# Designing a minibinder for an HI0074 family protein

The target was a nucleotidyltransferase substrate binding protein of the HI0074 family, from Pseudomonadota.

Target sequence: MTDHNPLATALWEAGRHLATLESALQDWHAAPPANLLELETDPETLRILDQLLFRFSKLQDALGSRLVPATLAALSEPFEDWPMIDRLNRLEKLGFIDVDNWLGWREIRNRLAHEYPEQPETRFAAIESAIAAAADLAAAYRAWRAKLKPSPCSDKSSDE

The site was mostly helical, with Trp12 and Phe54 lying among charged residues such as Arg16, Asp50, Arg55 and Lys58. The binder had 64 residues in three helices.

Starting binder: MTEKEKEKLKLAIEVARKEYEEGLKEFPNAFTPEELEKEIAEDAEYYFKAYFINGWEEELRSKL

Co-folded model of the target and the binder:
């Protein structure tokens, strides 16, 4: 093991959740249910959905709790006393995230925990929205990770 | 493994278990019992290495 690197550790944790989330997304899209009845009567599809939503939640938590502060620290930002919204606004200015998308993912996470719609059509649409949000979060993390890795031309950067 | 390391591993396991059991309340079909224990063990190993060995114990305790 090398020396401690909070950014590398945060990226590793998020990467673990990304890999499992993308696997669940692939399984879901291989045979997506057409409606709530199909979903609720197929135990394997329910398992896939619950794993997907669990991993969506875990990835979002890992980004907020660890990657946000680790990114700001790696960029020498004086973030330690900032409320979360200021951290997010700064990361948006630096090109890592879209704050409106982030807040939207948080709203969807909260609905999954507390506010599930009672009407079947509305409930299935909320599930479909959560699947789309999970894919968007995965893409956003990949873009974030890519911005943290320097250009592959680093072996030619003598004075630049 | 020393007694201090065993105590840190127990904390890592406790945090991982709490997170997964809370998630299962919302997503009860996500894991079989065997899958659940495997996932908890993998996260606990991560927490032990990333937070305790690397000095992030206070952050890990905040998850409790």
């Amino acid at each position: 093991m090398t020396d401690h690197n909070p950014l590398a550790t945060a990226l590793w944790e998020a990467g673990r959740h990304l890999a499992t989330l993308e696997s669940a997304l692939q399984d879901w899209h291989a045979a997506p249910p057409a409606n709530l009845l199909e979903l609720e009567t197929d135990p394997e599809t329910l398992r896939i959905l619950d794993q997907l939503l669990f991993r969506f939640s875990k990835l979002q938590d890992a980004l907020g709790s660890r990657l946000v502060p680790a990114t700001l620290a790696a960029l020498s930002e004086p973030f330690e006393d900032w409320p979360m919204i200021d951290r997010l606004n700064r990361l948006e200015k630096l090109g890592f995230i879209d704050v409106d998308n982030w807040l939207g993912w948080r709203e969807i996470r909260n609905r999954l925990a507390h506010e599930y719609p009672e009407q079947p059509e509305t409930r299935f649409a909320a599930i479909e929205s959560a699947i789309a949000a999970a894919a968007d979060l995965a893409a956003a993390y990949r873009a974030w990770r890519a911005k943290l890795k320097p250009s592959p031309c680093s072996d030619k950067s003598s004075d630049e | 493994m020393t007694e201090k390391e065993k105590e840190k591993l127990k904390l890592a396991i406790e945090v991982a278990r709490k997170e997964y059991e809370e998630g299962l309340k919302e997503f009860p079909n996500a894991f079989t019992p065997e899958e659940l224990e495997k996932e908890i063990a993998e996260d606990a190993e991560y927490y032990f290495k990333a937070y305790f060995i690397n000095g992030w114990e206070e952050e890990l305790r905040s998850k409790l």

All structures and binding effects here were computed rather than measured, and may be mistaken.

## The second helix and the loop

The first mutant combined E39D, Y46T, K49L and I53E. Binder Glu39 had paired with target Arg16 and Arg55, and Tyr46 had touched target Thr9, Trp12 and Glu13; Lys49 and Ile53 had no steady partners. In this binder, the edits greatly improved predicted binding, making it the current lead. Asp39 kept both salt bridges, Thr46 packed against target Trp12 and Glu13, and Leu49 reached target Thr9. Shorter side chains may have let the helix sit closer, since binder Asp43 gained a hydrogen bond to target His17.

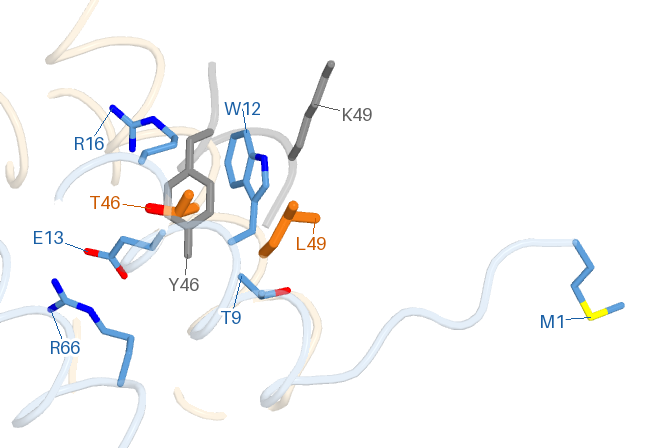
Y46T and K49L near target Thr9, Trp12 and Glu13, with old side chains gray, new ones orange and target residues blue. These views use one predicted model apiece and draw its polar contacts as dashes; the description keeps to bonds found in a majority of the models.

A30N and T46Y changed an alanine resting on target Asp50 and Phe54 and the threonine beside target Trp12. Predicted binding dropped sharply, and no reliable pose emerged. Tyr46 had been accommodated in the starting design, so crowding by Asn30 was a plausible contributor.

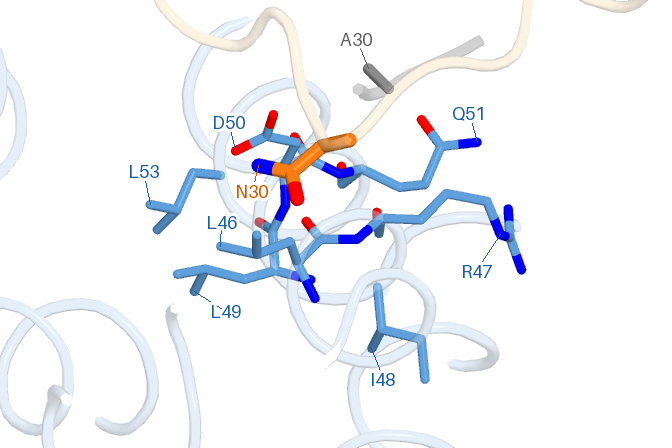
A30N, laid onto the earlier pose, near target Asp50, Gln51 and Leu53.

## Around target Phe54

G23L and F31W enlarged a glycine that grazed target Phe54 and a phenylalanine packed against target Phe54 and Arg55. The pair was expected to weaken binding. Leu23 reached target Phe54 and Lys58, but Trp31 lost target Arg55, and binder contacts with target Arg109 disappeared. The larger ring may have fitted poorly.

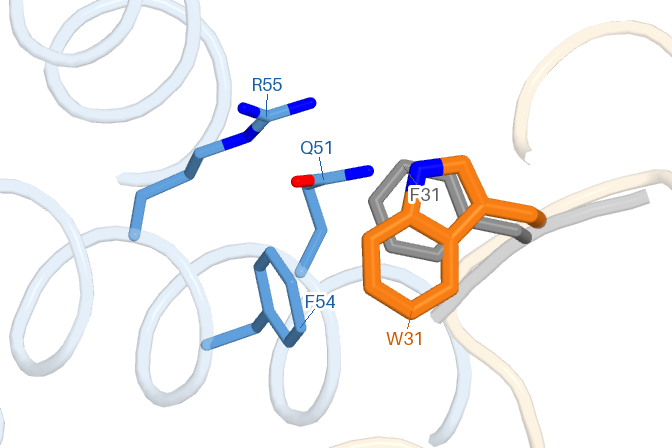
F31W beside target Gln51, Phe54 and Arg55.

Next came Y20N, E26F, E42Q and Y47Q. The original residues had touched, respectively, target Phe54 and Lys58, Arg109, Arg16, and Lys58 and Arg66. Modelled association was strongly disfavored relative to the current lead. Both tyrosines' contacts largely vanished, and two salt bridges gave way to Phe26 packing on target Ala113 and Gln42 hydrogen bonding to target Arg16. These losses probably added up.

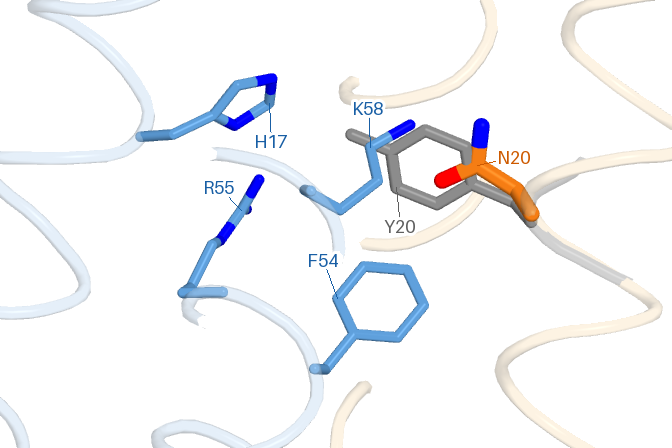
Y20N beside target Phe54, Arg55 and Lys58.

Y20K, L24K, F27L and N29R altered three residues touching target Phe54, plus an asparagine hydrogen bonded to target Asp50. The short version: likely much worse binding. The complex could not be modelled with confidence. Three added positive charges may have suited this arginine-rich site poorly.

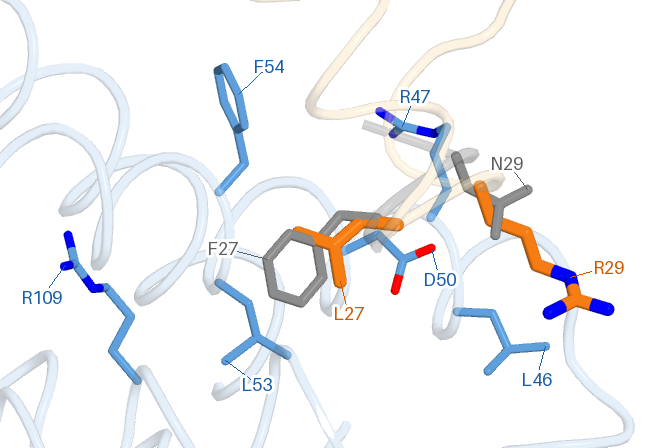
F27L and N29R with target Asp50, Leu53 and Phe54.

A30S and Y51F added a hydroxyl beside target Asp50 and Phe54 and removed one bonded to target Arg66. Once introduced, they impaired predicted binding. Ser30 hydrogen bonded to the backbone of target Asp50, while Phe51 lost its partner. Burying a polar group may have cost more than the new bond returned, though neither edit was isolated.

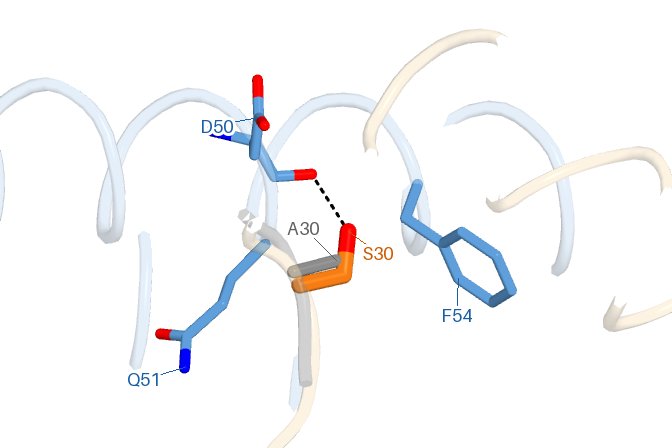
A30S beside target Asp50, Gln51 and Phe54.

F27L and L60F changed a ring lying on target Asp50, Leu53, Phe54 and Arg109, and a third-helix leucine with no steady target contact. Predicted binding rose, and this mutant became the current lead. Leu27 kept all of those partners except Arg109, and Phe60 gained none, so the contacts did not explain the improvement.

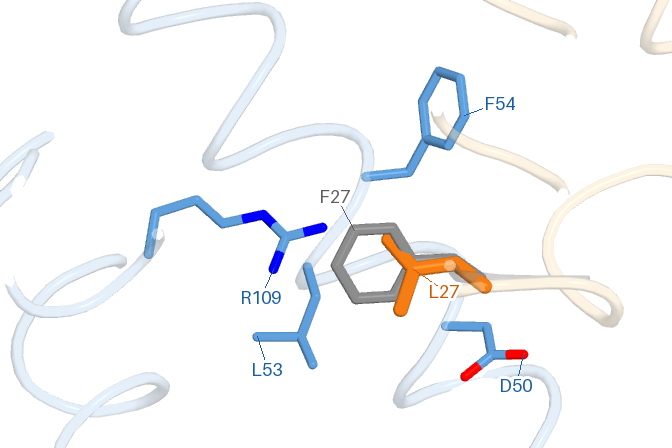
F27L with target Asp50, Leu53, Phe54 and Arg109.

G23L returned with E26A, replacing the glycine near target Phe54 and a glutamate now resting on target Ala113. These edits were expected to leave binding about as it was, and were not kept. Leu23 packed against target Phe54, Ser57 and Lys58, while Ala26 only brushed target Leu112. Gains and losses may have cancelled.

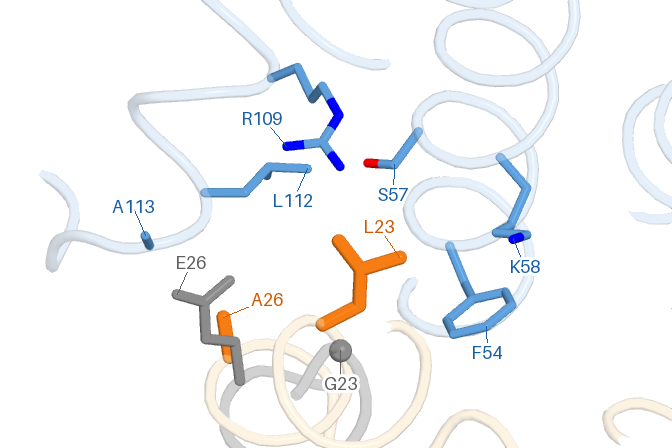
G23L and E26A with target Phe54, Ser57, Lys58 and Ala113.

## The charged contacts and the loop

One mutant carried L24V, F31Y, D39S and D43S. Leu24 had skimmed target Phe54, Phe31 had covered target Phe54 and Arg55, and the aspartates had formed salt bridges with target Arg55, Arg16 and Lys58. Its predicted association was heavily disfavored against the current lead. Val24 packed on target Phe54 and Tyr31 bonded to target Arg55, but the serines made almost no contact. Losing both carboxylates was the likeliest cause.

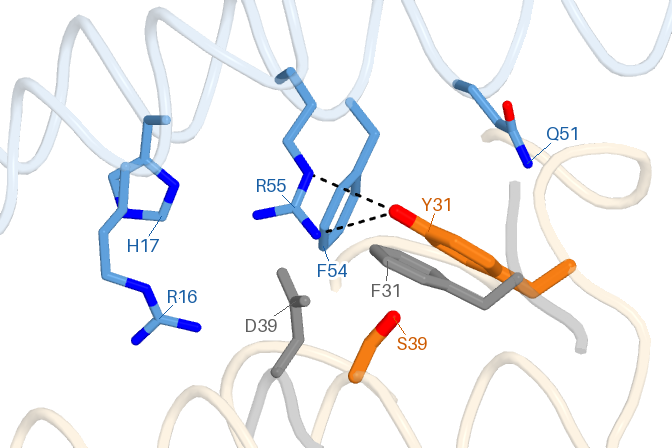
F31Y and D39S near target Arg16, Phe54 and Arg55.

L27K, E35Y, D39Y and E59L replaced the leucine on target Leu53 and Phe54, a glutamate without steady partners, and acids paired with target Arg55 and Arg87. In short, binding was likely much worse. No dependable pose was found. A charge on the hydrophobic patch and the removal of three acids could both have contributed.

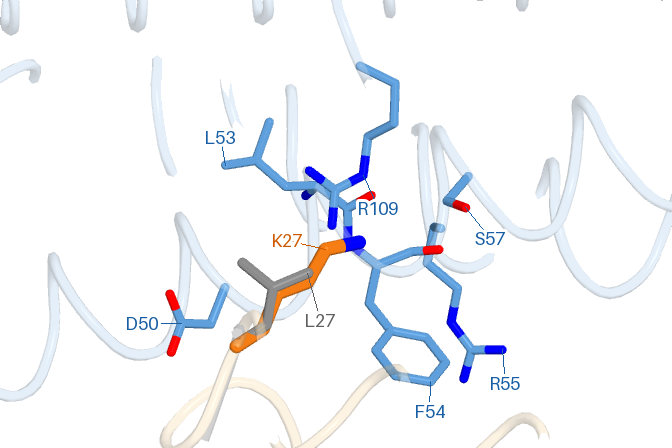
L27K, laid onto the earlier pose, near target Asp50, Leu53 and Phe54.

E26K, N29S, N54Q and E59L changed residues that touched, respectively, target Ala113, Arg47 and Asp50, Pro6, and Arg87. Together they severely impaired modelled binding. Lys26 and Gln54 still packed, but Ser29 kept only the backbone hydrogen bond to target Asp50, and Leu59 lost the salt bridge. Those losses, with a more positive binder, probably mattered.

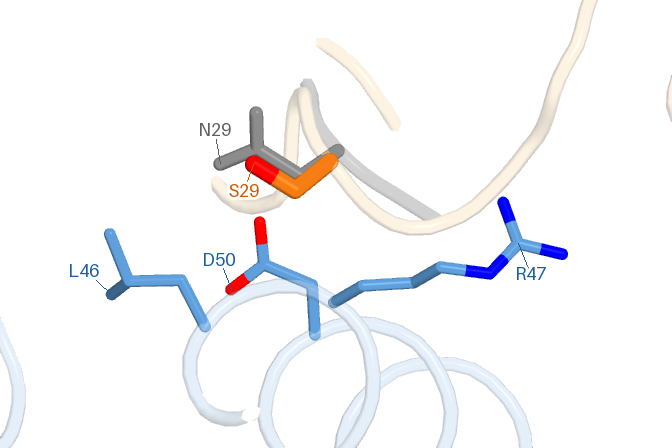
N29S beside target Leu46, Arg47 and Asp50.

Y20R and L49K replaced the tyrosine on target Phe54 and Lys58 and the leucine on target His4 and Thr9. Computed binding fell steeply. Lys49 lay against target Trp12, while Arg20 still touched target Phe54 but sat close to target Arg16, Arg55 and Lys58, suggesting repulsion between like charges.

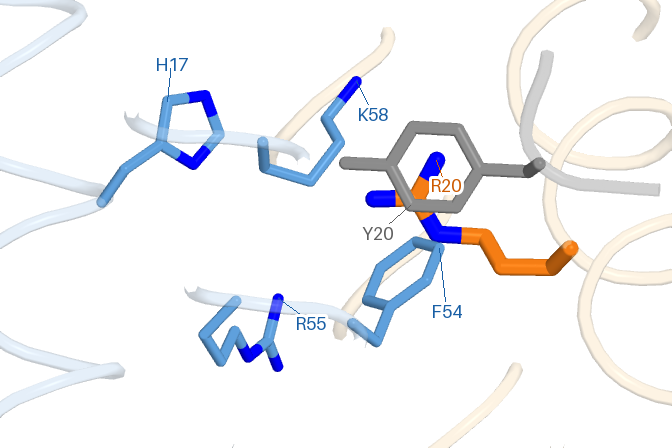
Y20R beside target Phe54, Arg55 and Lys58.

E19W, Y20K, E26R and E53T altered residues contacting, respectively, target Lys58, Phe54 and Lys58, Ala113, and His4. The set was expected to weaken binding greatly. The pose shifted: Trp19 lost the salt bridge, Lys20 approached target Arg55, and Thr53 lost contact, although Arg26 bonded to the backbone of target Ala113. Removing acids while adding bases again seemed costly.

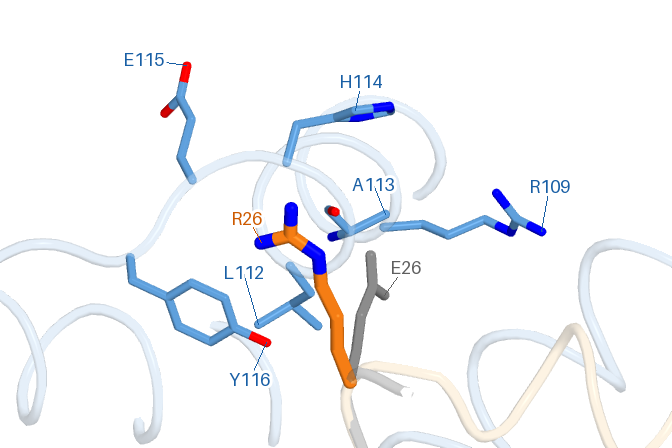
E26R near target Arg109, Ala113 and His114.

N29S, D43N, A50L and E59Q changed, respectively, the binder's partners for target Asp50; for Arg16, His17 and Lys58; for Arg66; and for Arg87. Predicted association fell far below that of the current lead, with no trustworthy pose. Amides cannot form salt bridges, and Leu50 may have been too bulky, but the causes could not be separated.

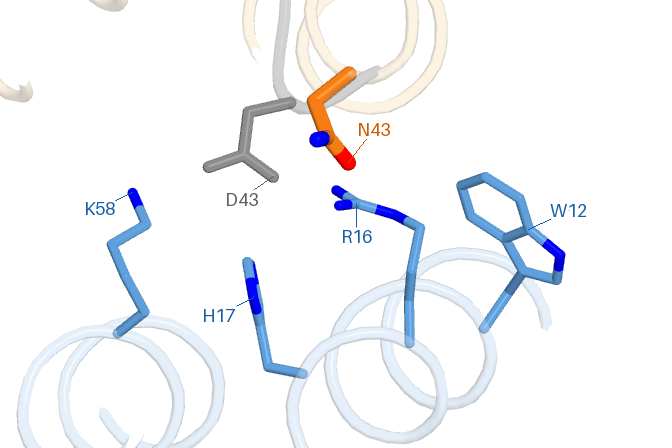
D43N, laid onto the earlier pose, near target Arg16, His17 and Lys58.

## The Trp12 and Phe54 patches

T46V and E53S replaced the threonine on target Thr9 and Glu13 and the glutamate on target His4. The short version: likely no change, so the current lead stayed. Val46 packed against target Trp12 and Glu13, and Ser53 barely reached target His4. Valine resembles threonine in shape, suggesting that compactness mattered more than the hydroxyl.

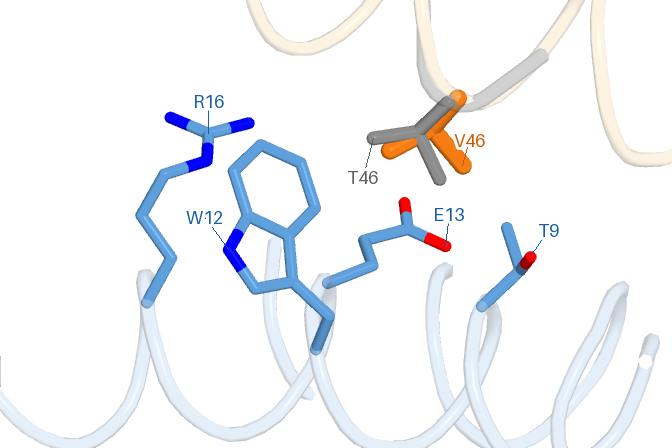
T46V beside target Thr9, Trp12 and Glu13.

Another mutant combined K8Y, G23L, L27F and Y51L. Lys8 had no steady partner, Gly23 and Leu27 met target Phe54, and Tyr51 bonded to target Ser65 and Arg66. These edits improved predicted binding and were carried into the current lead. Tyr8 and Leu51 made no steady contact, Phe27 kept leucine's partners, and Leu23 packed against target Phe54, Ser57 and Lys58. Fuller coverage of Phe54 may have helped, although G23L had brought no net gain in its earlier combinations.

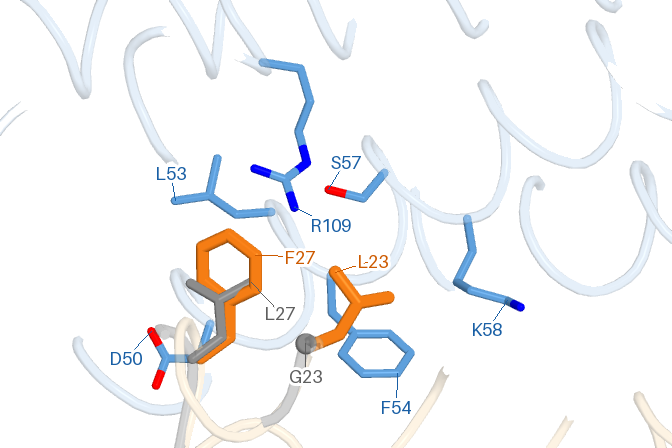
L27F and G23L with target Leu53, Phe54, Ser57 and Lys58.

L23G, D39E, T46Y and L49K restored starting residues at a position on target Phe54, one paired with target Arg16 and Arg55, and two on target Trp12. Predicted binding dropped substantially. Glu39 kept its salt bridges and Tyr46 still touched target Trp12, but Gly23 and Lys49 lost their packing, and binder Asp43 lost target His17. This supported the earlier gains as a group, without singling out one edit.

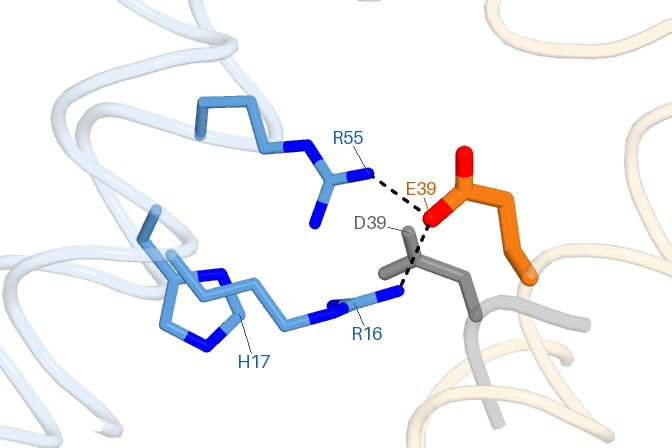
D39E beside target Arg16, His17 and Arg55.

## What the target wants from a binder

The best design carried K8Y, G23L, E39D, Y46T, K49L, Y51L, I53E and L60F. It had a confidently modelled interface and was predicted to bind far better than the start.

Final binder: MTEKEKEYLKLAIEVARKEYEELLKEFPNAFTPEELEKDIAEDAETYFLALFENGWEEEFRSKL

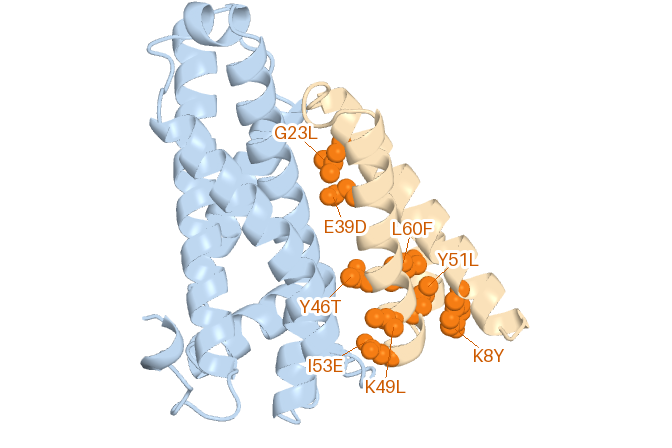
The final complex, with the target pale blue, the binder pale orange and side chains differing from the start as orange spheres.

The predictions favored a hydrophobic cover over target Phe54: binder Tyr20, Leu23, Phe31, and phenylalanine or leucine at 27. In the loop, they favored a small Ala30 and an Asn29 hydrogen bonded to target Asp50. They also favored acids at binder positions 19, 39, 42 and 43, facing target Arg16, Arg55 and Lys58. Near target Thr9 and Trp12, the preferred binder residues were a compact threonine or valine at 46 and leucine at 49.

The predictions argued against positive charge at binder positions 20 and 27, larger or polar residues at 30, and neutralizing the second helix's acids. Every mutant changed several residues, so these preferences remain inferences from combinations.